The target is NucS, a RecB family endonuclease from Pseudomonadota: MTLYVDPTSGVDGIEFRTPVGRIDVLAQDADGGFVVFELKRASAPDHAIGQLARYMGWLKTTIGRGRSVHGVIVARQINQTLRYSVAAIPNVSLYEYKVQFDLNKVPEATD

The starting design is a 75-residue minibinder: MSEKFKEVVDLLVKEGYSAGDETALNAHFLKALIEEYKEKYGKYPSTDELVEEIGENAKEYDEVADEVDRRRRNQ

The predicted pose of the binder on its target:
Amino acid sequence: MTLYVDPTSGVDGIEFRTPVGRIDVLAQDADGGFVVFELKRASAPDHAIGQLARYMGWLKTTIGRGRSVHGVIVARQINQTLRYSVAAIPNVSLYEYKVQFDLNKVPEATD
Amino acid sequence: MSEKFKEVVDLLVKEGYSAGDETALNAHFLKALIEEYKEKYGKYPSTDELVEEIGENAKEYDEVADEVDRRRRNQ
């Protein structure tokens, strides 16, 4: 995906301002469809889906008219309530990110 | 933290974003990951690749947020 850049103003998709709020990142896929990317630092709250739906709806009726619009929520934890909500809404994907730990053998003394 | 994340902290503090402004935090953290990925691999990440980068940098994500809070308390 690439960052959206408004062809007239040159404004990019980072902290993208809309009349219904600020999008974390607005991007485009290879086909020119829009991707609304939302990160949640902890568990994703239930209201996150309403927020995402407003952004997607605004895009579908404005700069994204005639193009696909997908929403992505990435959080440390996705609860079952949110999973059920998203199941009823087309074109939304949920991701849980995992904190990665380096599992390395303790190195021999190198200091 | 790495230089890219120190720059994110500097920007957030300089622009007056509070630590509770999660959109500003997330947008600039994600920007740093996307741009570094592009520089390193010559292409933008896919959604899956970006999610992996978030996981690999989750510690730094928390550190950036904490450092913004620290600097604002010490103003």

The site centres on target strands carrying the hydrophobic side chains V25, F37, L39, V74, Y95 and Y97, bordered by charged E15, R22, D24 and R41. The binder covers it with helices 2 and 3 and nearby loops. All structures and binding outcomes here are computed, with none measured. Each candidate is compared with its parent sequence, the best design so far.

## Candidate 1

E to Y at position 22, T to I at 23, A to I at 24 and P to L at 45: predicted binding is far below that of the parent sequence. In the parent, binder T23 rests against target R22, and P45 makes a backbone hydrogen bond with target M1. The candidate cannot be placed reliably, so contacts cannot identify the costly replacement.

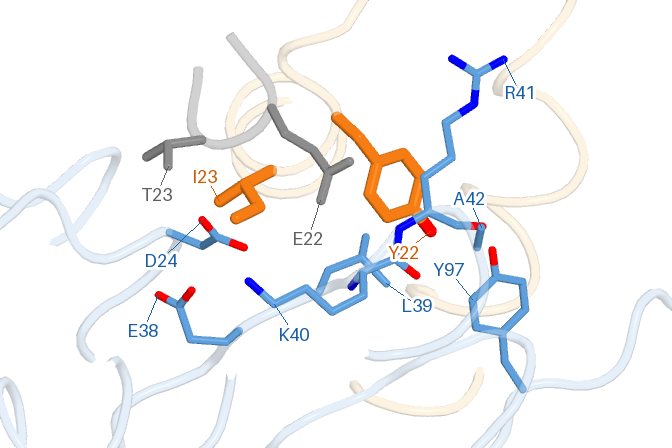
T to I at 23 and E to Y at 22, overlaid on the parent pose near target D24, L39 and R41, with old side chains gray, new ones orange and target residues blue. Each close-up shows one of several predicted models, with close polar atoms joined by dashes; some don't hold up in repeat predictions, and the text doesn't count them.

## Candidate 2

Combining A to N at position 24, L to Y at 30, P to T at 45 and Y to D at 61 is predicted to reduce affinity sharply. Binder L30 originally covers target V25, F37 and L39, while Y61 lies against target L39 and R41. More polar side chains may suit these surfaces poorly, but no dependable pose is available to check this.

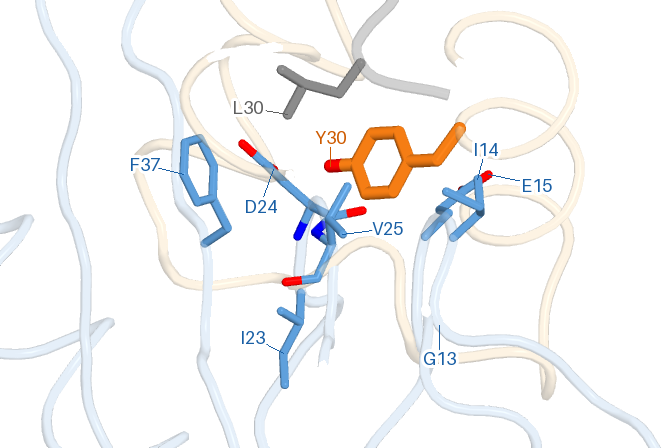
L to Y at 30, overlaid on the parent pose near target V25 and F37.

## Candidate 3

T to N at position 23 and I to M at 54 leave a much weaker predicted binder. Binder N23 gains hydrogen bonds to target D24 and the R22 backbone, while M54 keeps target L39 but trades F37 and Y97 for V74. Binder D21 loses its salt bridge to target R22, and binder F29 and L30 lose some packing. The added hydrogen bonds apparently fail to compensate.

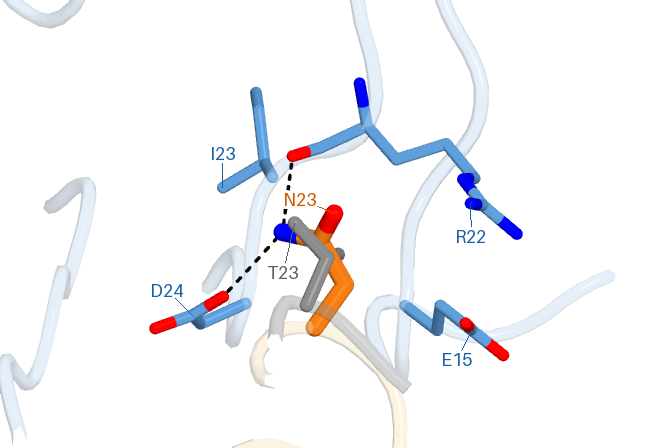
T to N at 23, beside target E15, R22 and D24.

## Candidate 4

The model says L to M at position 30 and D to L at 48 strengthen the interface. On helix 2, flexible M30 keeps leucine's contacts and also reaches target D24. On helix 3, L48 lies against target Y95, where aspartate made a hydrogen bond. Either may improve the fit to the strands, and both are carried forward.

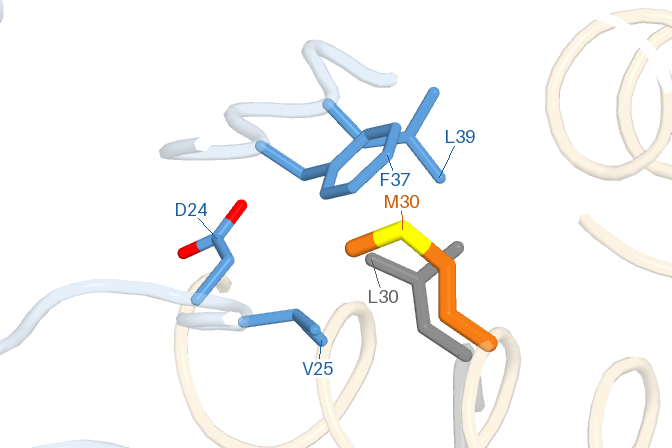
L to M at 30, among target D24, V25, F37 and L39.

## Candidate 5

E to L at position 22, F to W at 29, T to V at 47 and I to H at 54 greatly weaken predicted binding. Binder V47 adds contact with target V35, but W29 only grazes target L39, which phenylalanine covered. Binder H54 sets a polar ring against target L39 and Y97. Poorer packing around that leucine is a plausible cause.

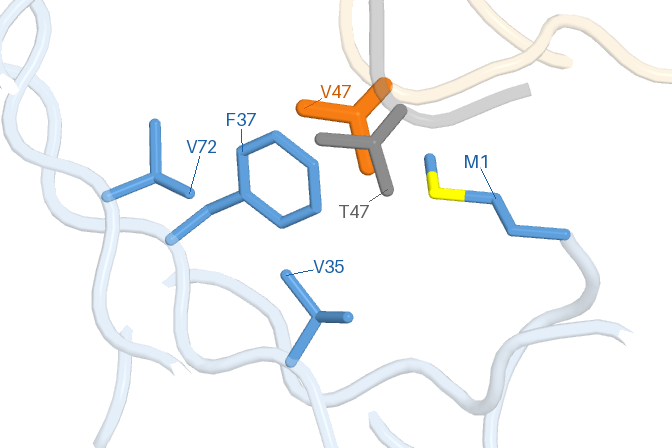
T to V at 47, near target V35 and F37.

## Candidate 6

D to K at position 21 and L to Y at 50: computed binding is down against the parent sequence. Binder Y50 meets target M1 and F37, just as leucine did. The charge reversal at loop position 21 removes the salt bridge to target R22, making it the likelier cause, though it is not isolated.

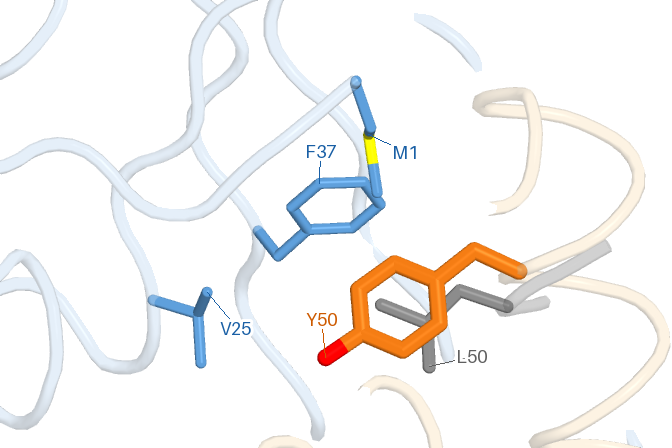
L to Y at 50, beside target M1, V25 and F37.

## Candidate 7

Pairing P to E at position 45 with A to D at 65 is predicted to reduce affinity greatly. In the parent, binder P45 bonds to the backbone of target M1, and A65 touches target R41. An aspartate might seem a natural partner for that arginine, but no credible complex emerges, leaving the loss unexplained.

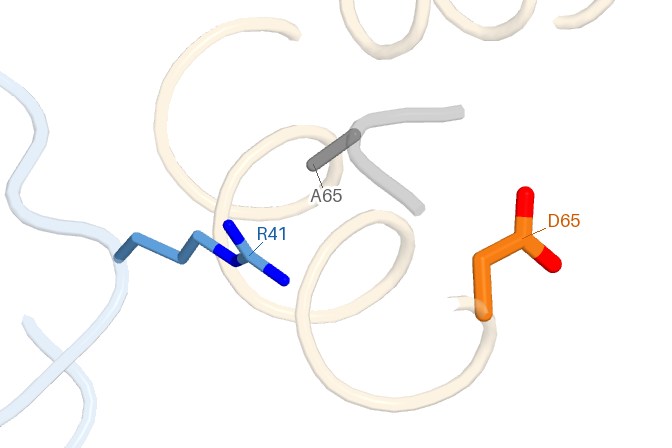
A to D at 65, overlaid on the parent pose beside target R41.

## Candidate 8

I to W at position 54 and D to Q at 66 leave a weaker binder in the model. Binder W54 keeps target L39 and V74 and adds Y97, yet binder F29 and Y61 both lose target L39, perhaps displaced by the bulky ring. Neutral Q66 also gives up a salt bridge to target R41.

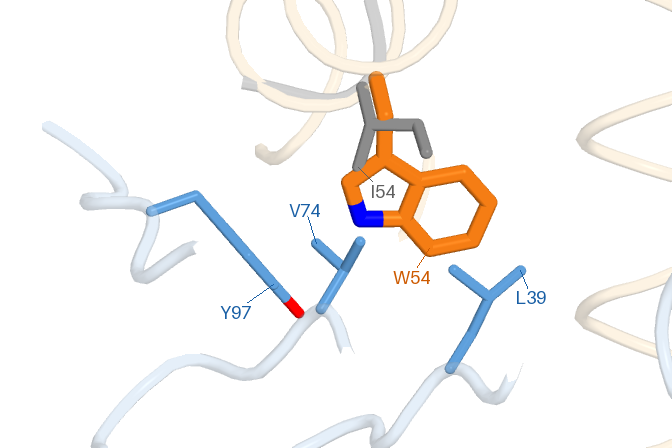
I to W at 54, against target L39, V74 and Y97.

## Candidate 9

According to the model, Y to K at position 17 and Y to E at 44 strengthen the interface. Both sit in binder loops. Position 17 loses its hydrogen bond to target E15 and brings a positive charge near target R22, while E44 touches target T2 as tyrosine did. These contacts do not explain the gain. Both replacements join the parent sequence.

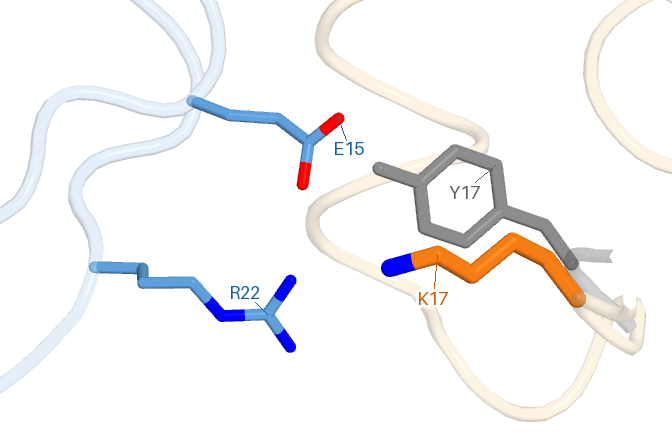
Y to K at 17, near target E15 and R22.

## Candidate 10

K to D at position 17, L to Q at 25, L to E at 48 and V to L at 51 weaken modelled binding. Binder D17, Q25 and E48 make no lasting target contact. Binder L51 keeps target Y95, but both it and I54 lose target V74. Thinner coverage of the strands may outweigh a new salt bridge from binder D69 to target R41.

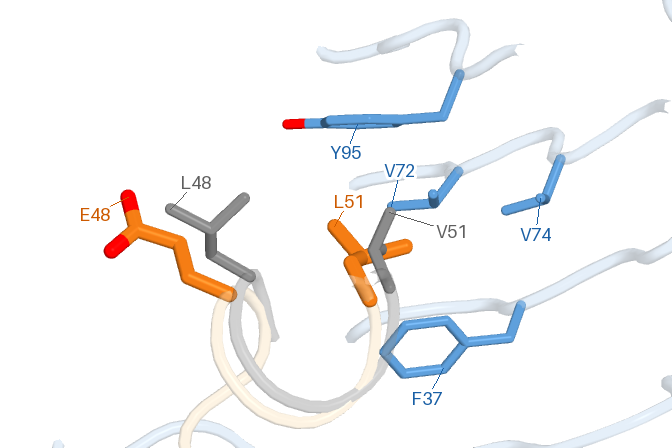
V to L at 51 and L to E at 48, near target V74 and Y95.

## Candidate 11

D to P at position 21 and Y to F at 61 are expected to reduce affinity relative to the parent sequence. Proline cannot keep the salt bridge to target R22. Binder F61 still covers target L39, R41 and Y97, but lacks tyrosine's hydroxyl and the hydrogen bond to the R41 backbone. Either loss could matter.

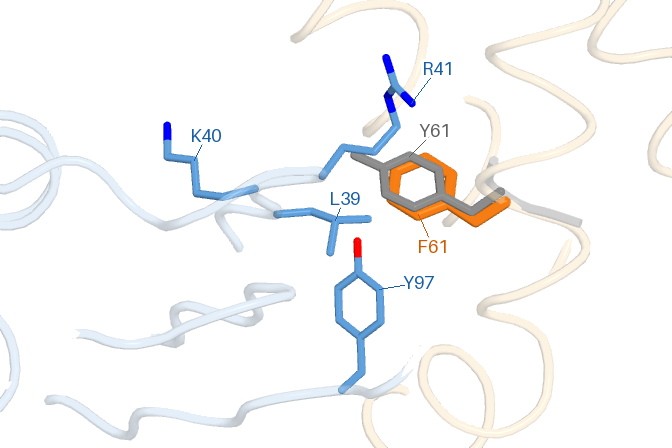
Y to F at 61, beside target L39, R41 and Y97.

## Candidate 12

E to Y at position 44 and L to D at 48 leave a weaker predicted binder. Both restore starting residues. Position 44 touches target T2 either way, while D48 exchanges packing against target Y95 for a hydrogen bond. This suggests that at least one of the earlier replacements here helps, without showing which.

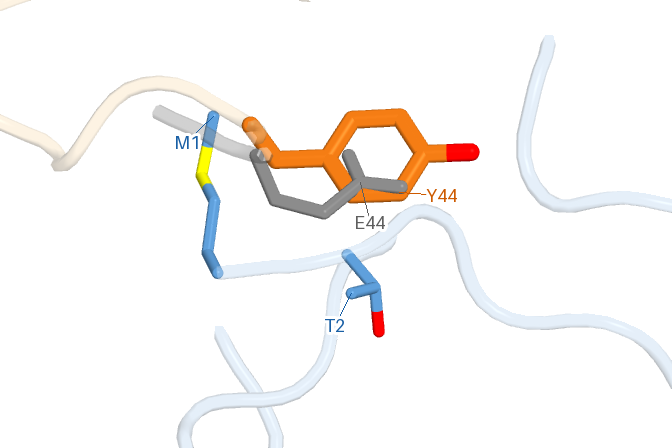
E to Y at 44, next to target M1 and T2.

## Candidate 13

The model says D to E at position 21, N to Q at 26, L to H at 50 and A to L at 65 severely weaken the interface. In the parent, binder N26 hydrogen-bonds to target D24 and the L39 backbone, and D21 pairs with target R22. Longer side chains could spoil that geometry, and H50 may suit target M1 and F37 poorly. Without a trustworthy pose, these remain guesses.

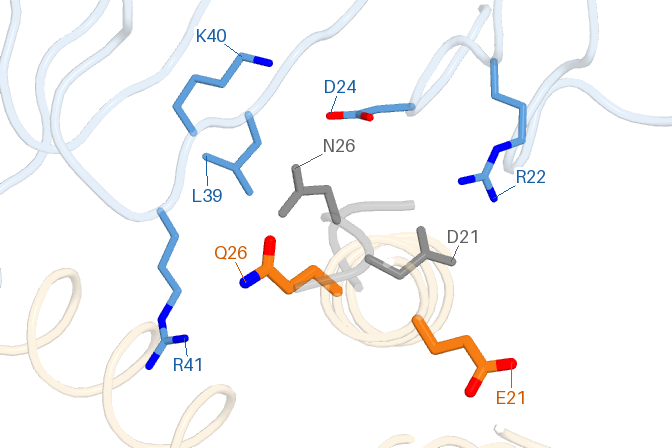
N to Q at 26 and D to E at 21, overlaid on the parent pose near target R22, D24 and L39.

## Candidate 14

P to F at position 45 and Y to H at 61 have about no net effect on predicted binding. Binder F45 keeps the backbone bond to target M1 and adds packing against target M1, T2 and F37. Binder H61 loses target Y97 and the R41 backbone bond, while N26 loses target D24. Gains and losses may cancel, and the parent sequence stays.

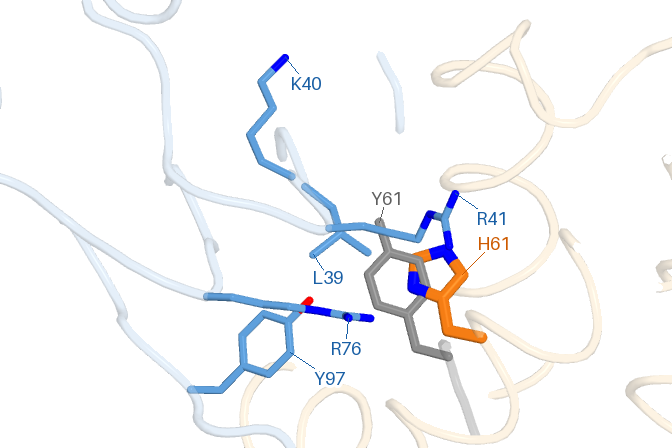
Y to H at 61, near target L39, R41 and Y97.

## Candidate 15

E to K at position 22 and P to S at 45: predicted binding is steeply down. Position 22 only skims the target before and after, and binder S45 retains the backbone bond to target M1. Elsewhere, binder F29, I34 and A65 lose packing. Repulsion from target K40 and R41, or a looser binder loop, might be responsible.

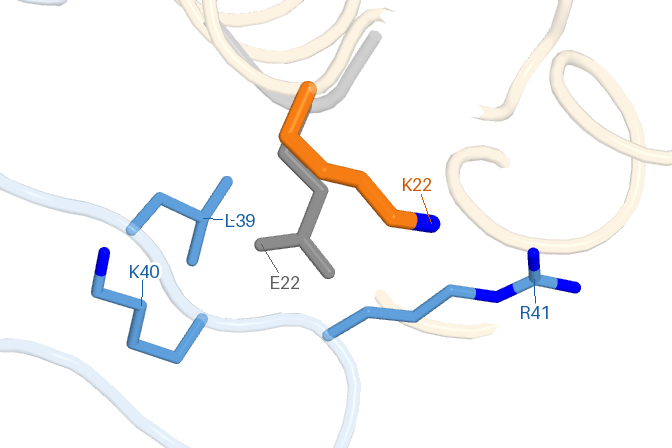
E to K at 22, near target L39, K40 and R41.

## Candidate 16

F to L at position 5, K to R at 6, L to E at 48 and Y to L at 61 are predicted to enhance affinity. The helix 1 positions, 5 and 6, make no stable target contact, and E48 only brushes target Y95. Binder L61 keeps packing against target L39 and R41 but loses Y97 and the backbone hydrogen bond. Binder A24 and H28 gain contact with target E15, and H28 with target I14, so helix 2 may settle better. All four are kept, though none can be credited alone.

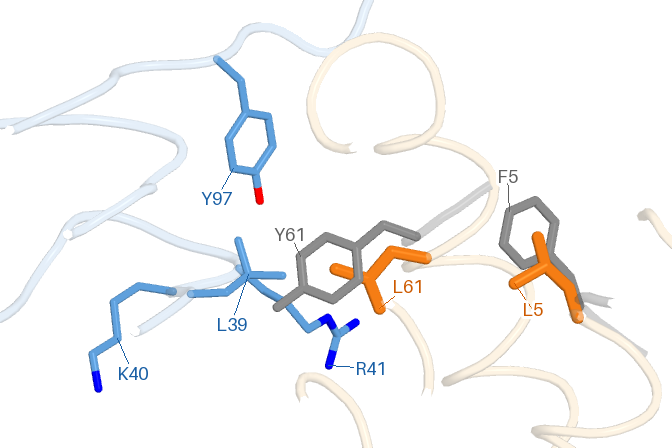
Y to L at 61 and F to L at 5, with target L39, R41 and Y97.

## What the target wants

The best design is candidate 16, predicted to bind far better than the start: MSEKLREVVDLLVKEGKSAGDETALNAHFMKALIEEYKEKYGKEPSTEELVEEIGENAKELDEVADEVDRRRRNQ

It carries the replacements L5, R6, K17, M30, E44, E48 and L61.

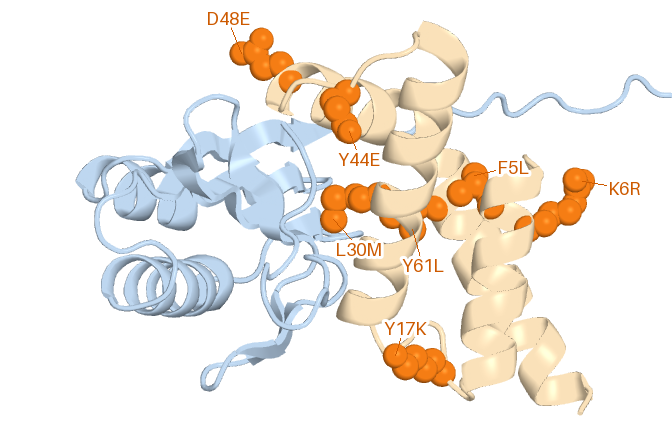
The final complex, with the target pale blue, the binder pale orange and side chains that differ from the start as orange spheres.

The predictions favor hydrophobic coverage of the target strands by binder F29, M30, L50, V51, I54 and L61. Position 61 can do without a ring or hydrogen bond, and improved designs carry either leucine or glutamate at 48. Around this core, they favor short polar side chains: binder D21 for target R22, T23 and N26 for target D24, and D62 for target R41.

They disfavor candidates that replace binder D21, E22 or T23, enlarge A65, or put methionine, histidine or tryptophan at 54. Proline is the safer choice at 45, where only phenylalanine appears in a candidate without a predicted loss. Because every candidate combines replacements, these preferences at single positions remain inferences.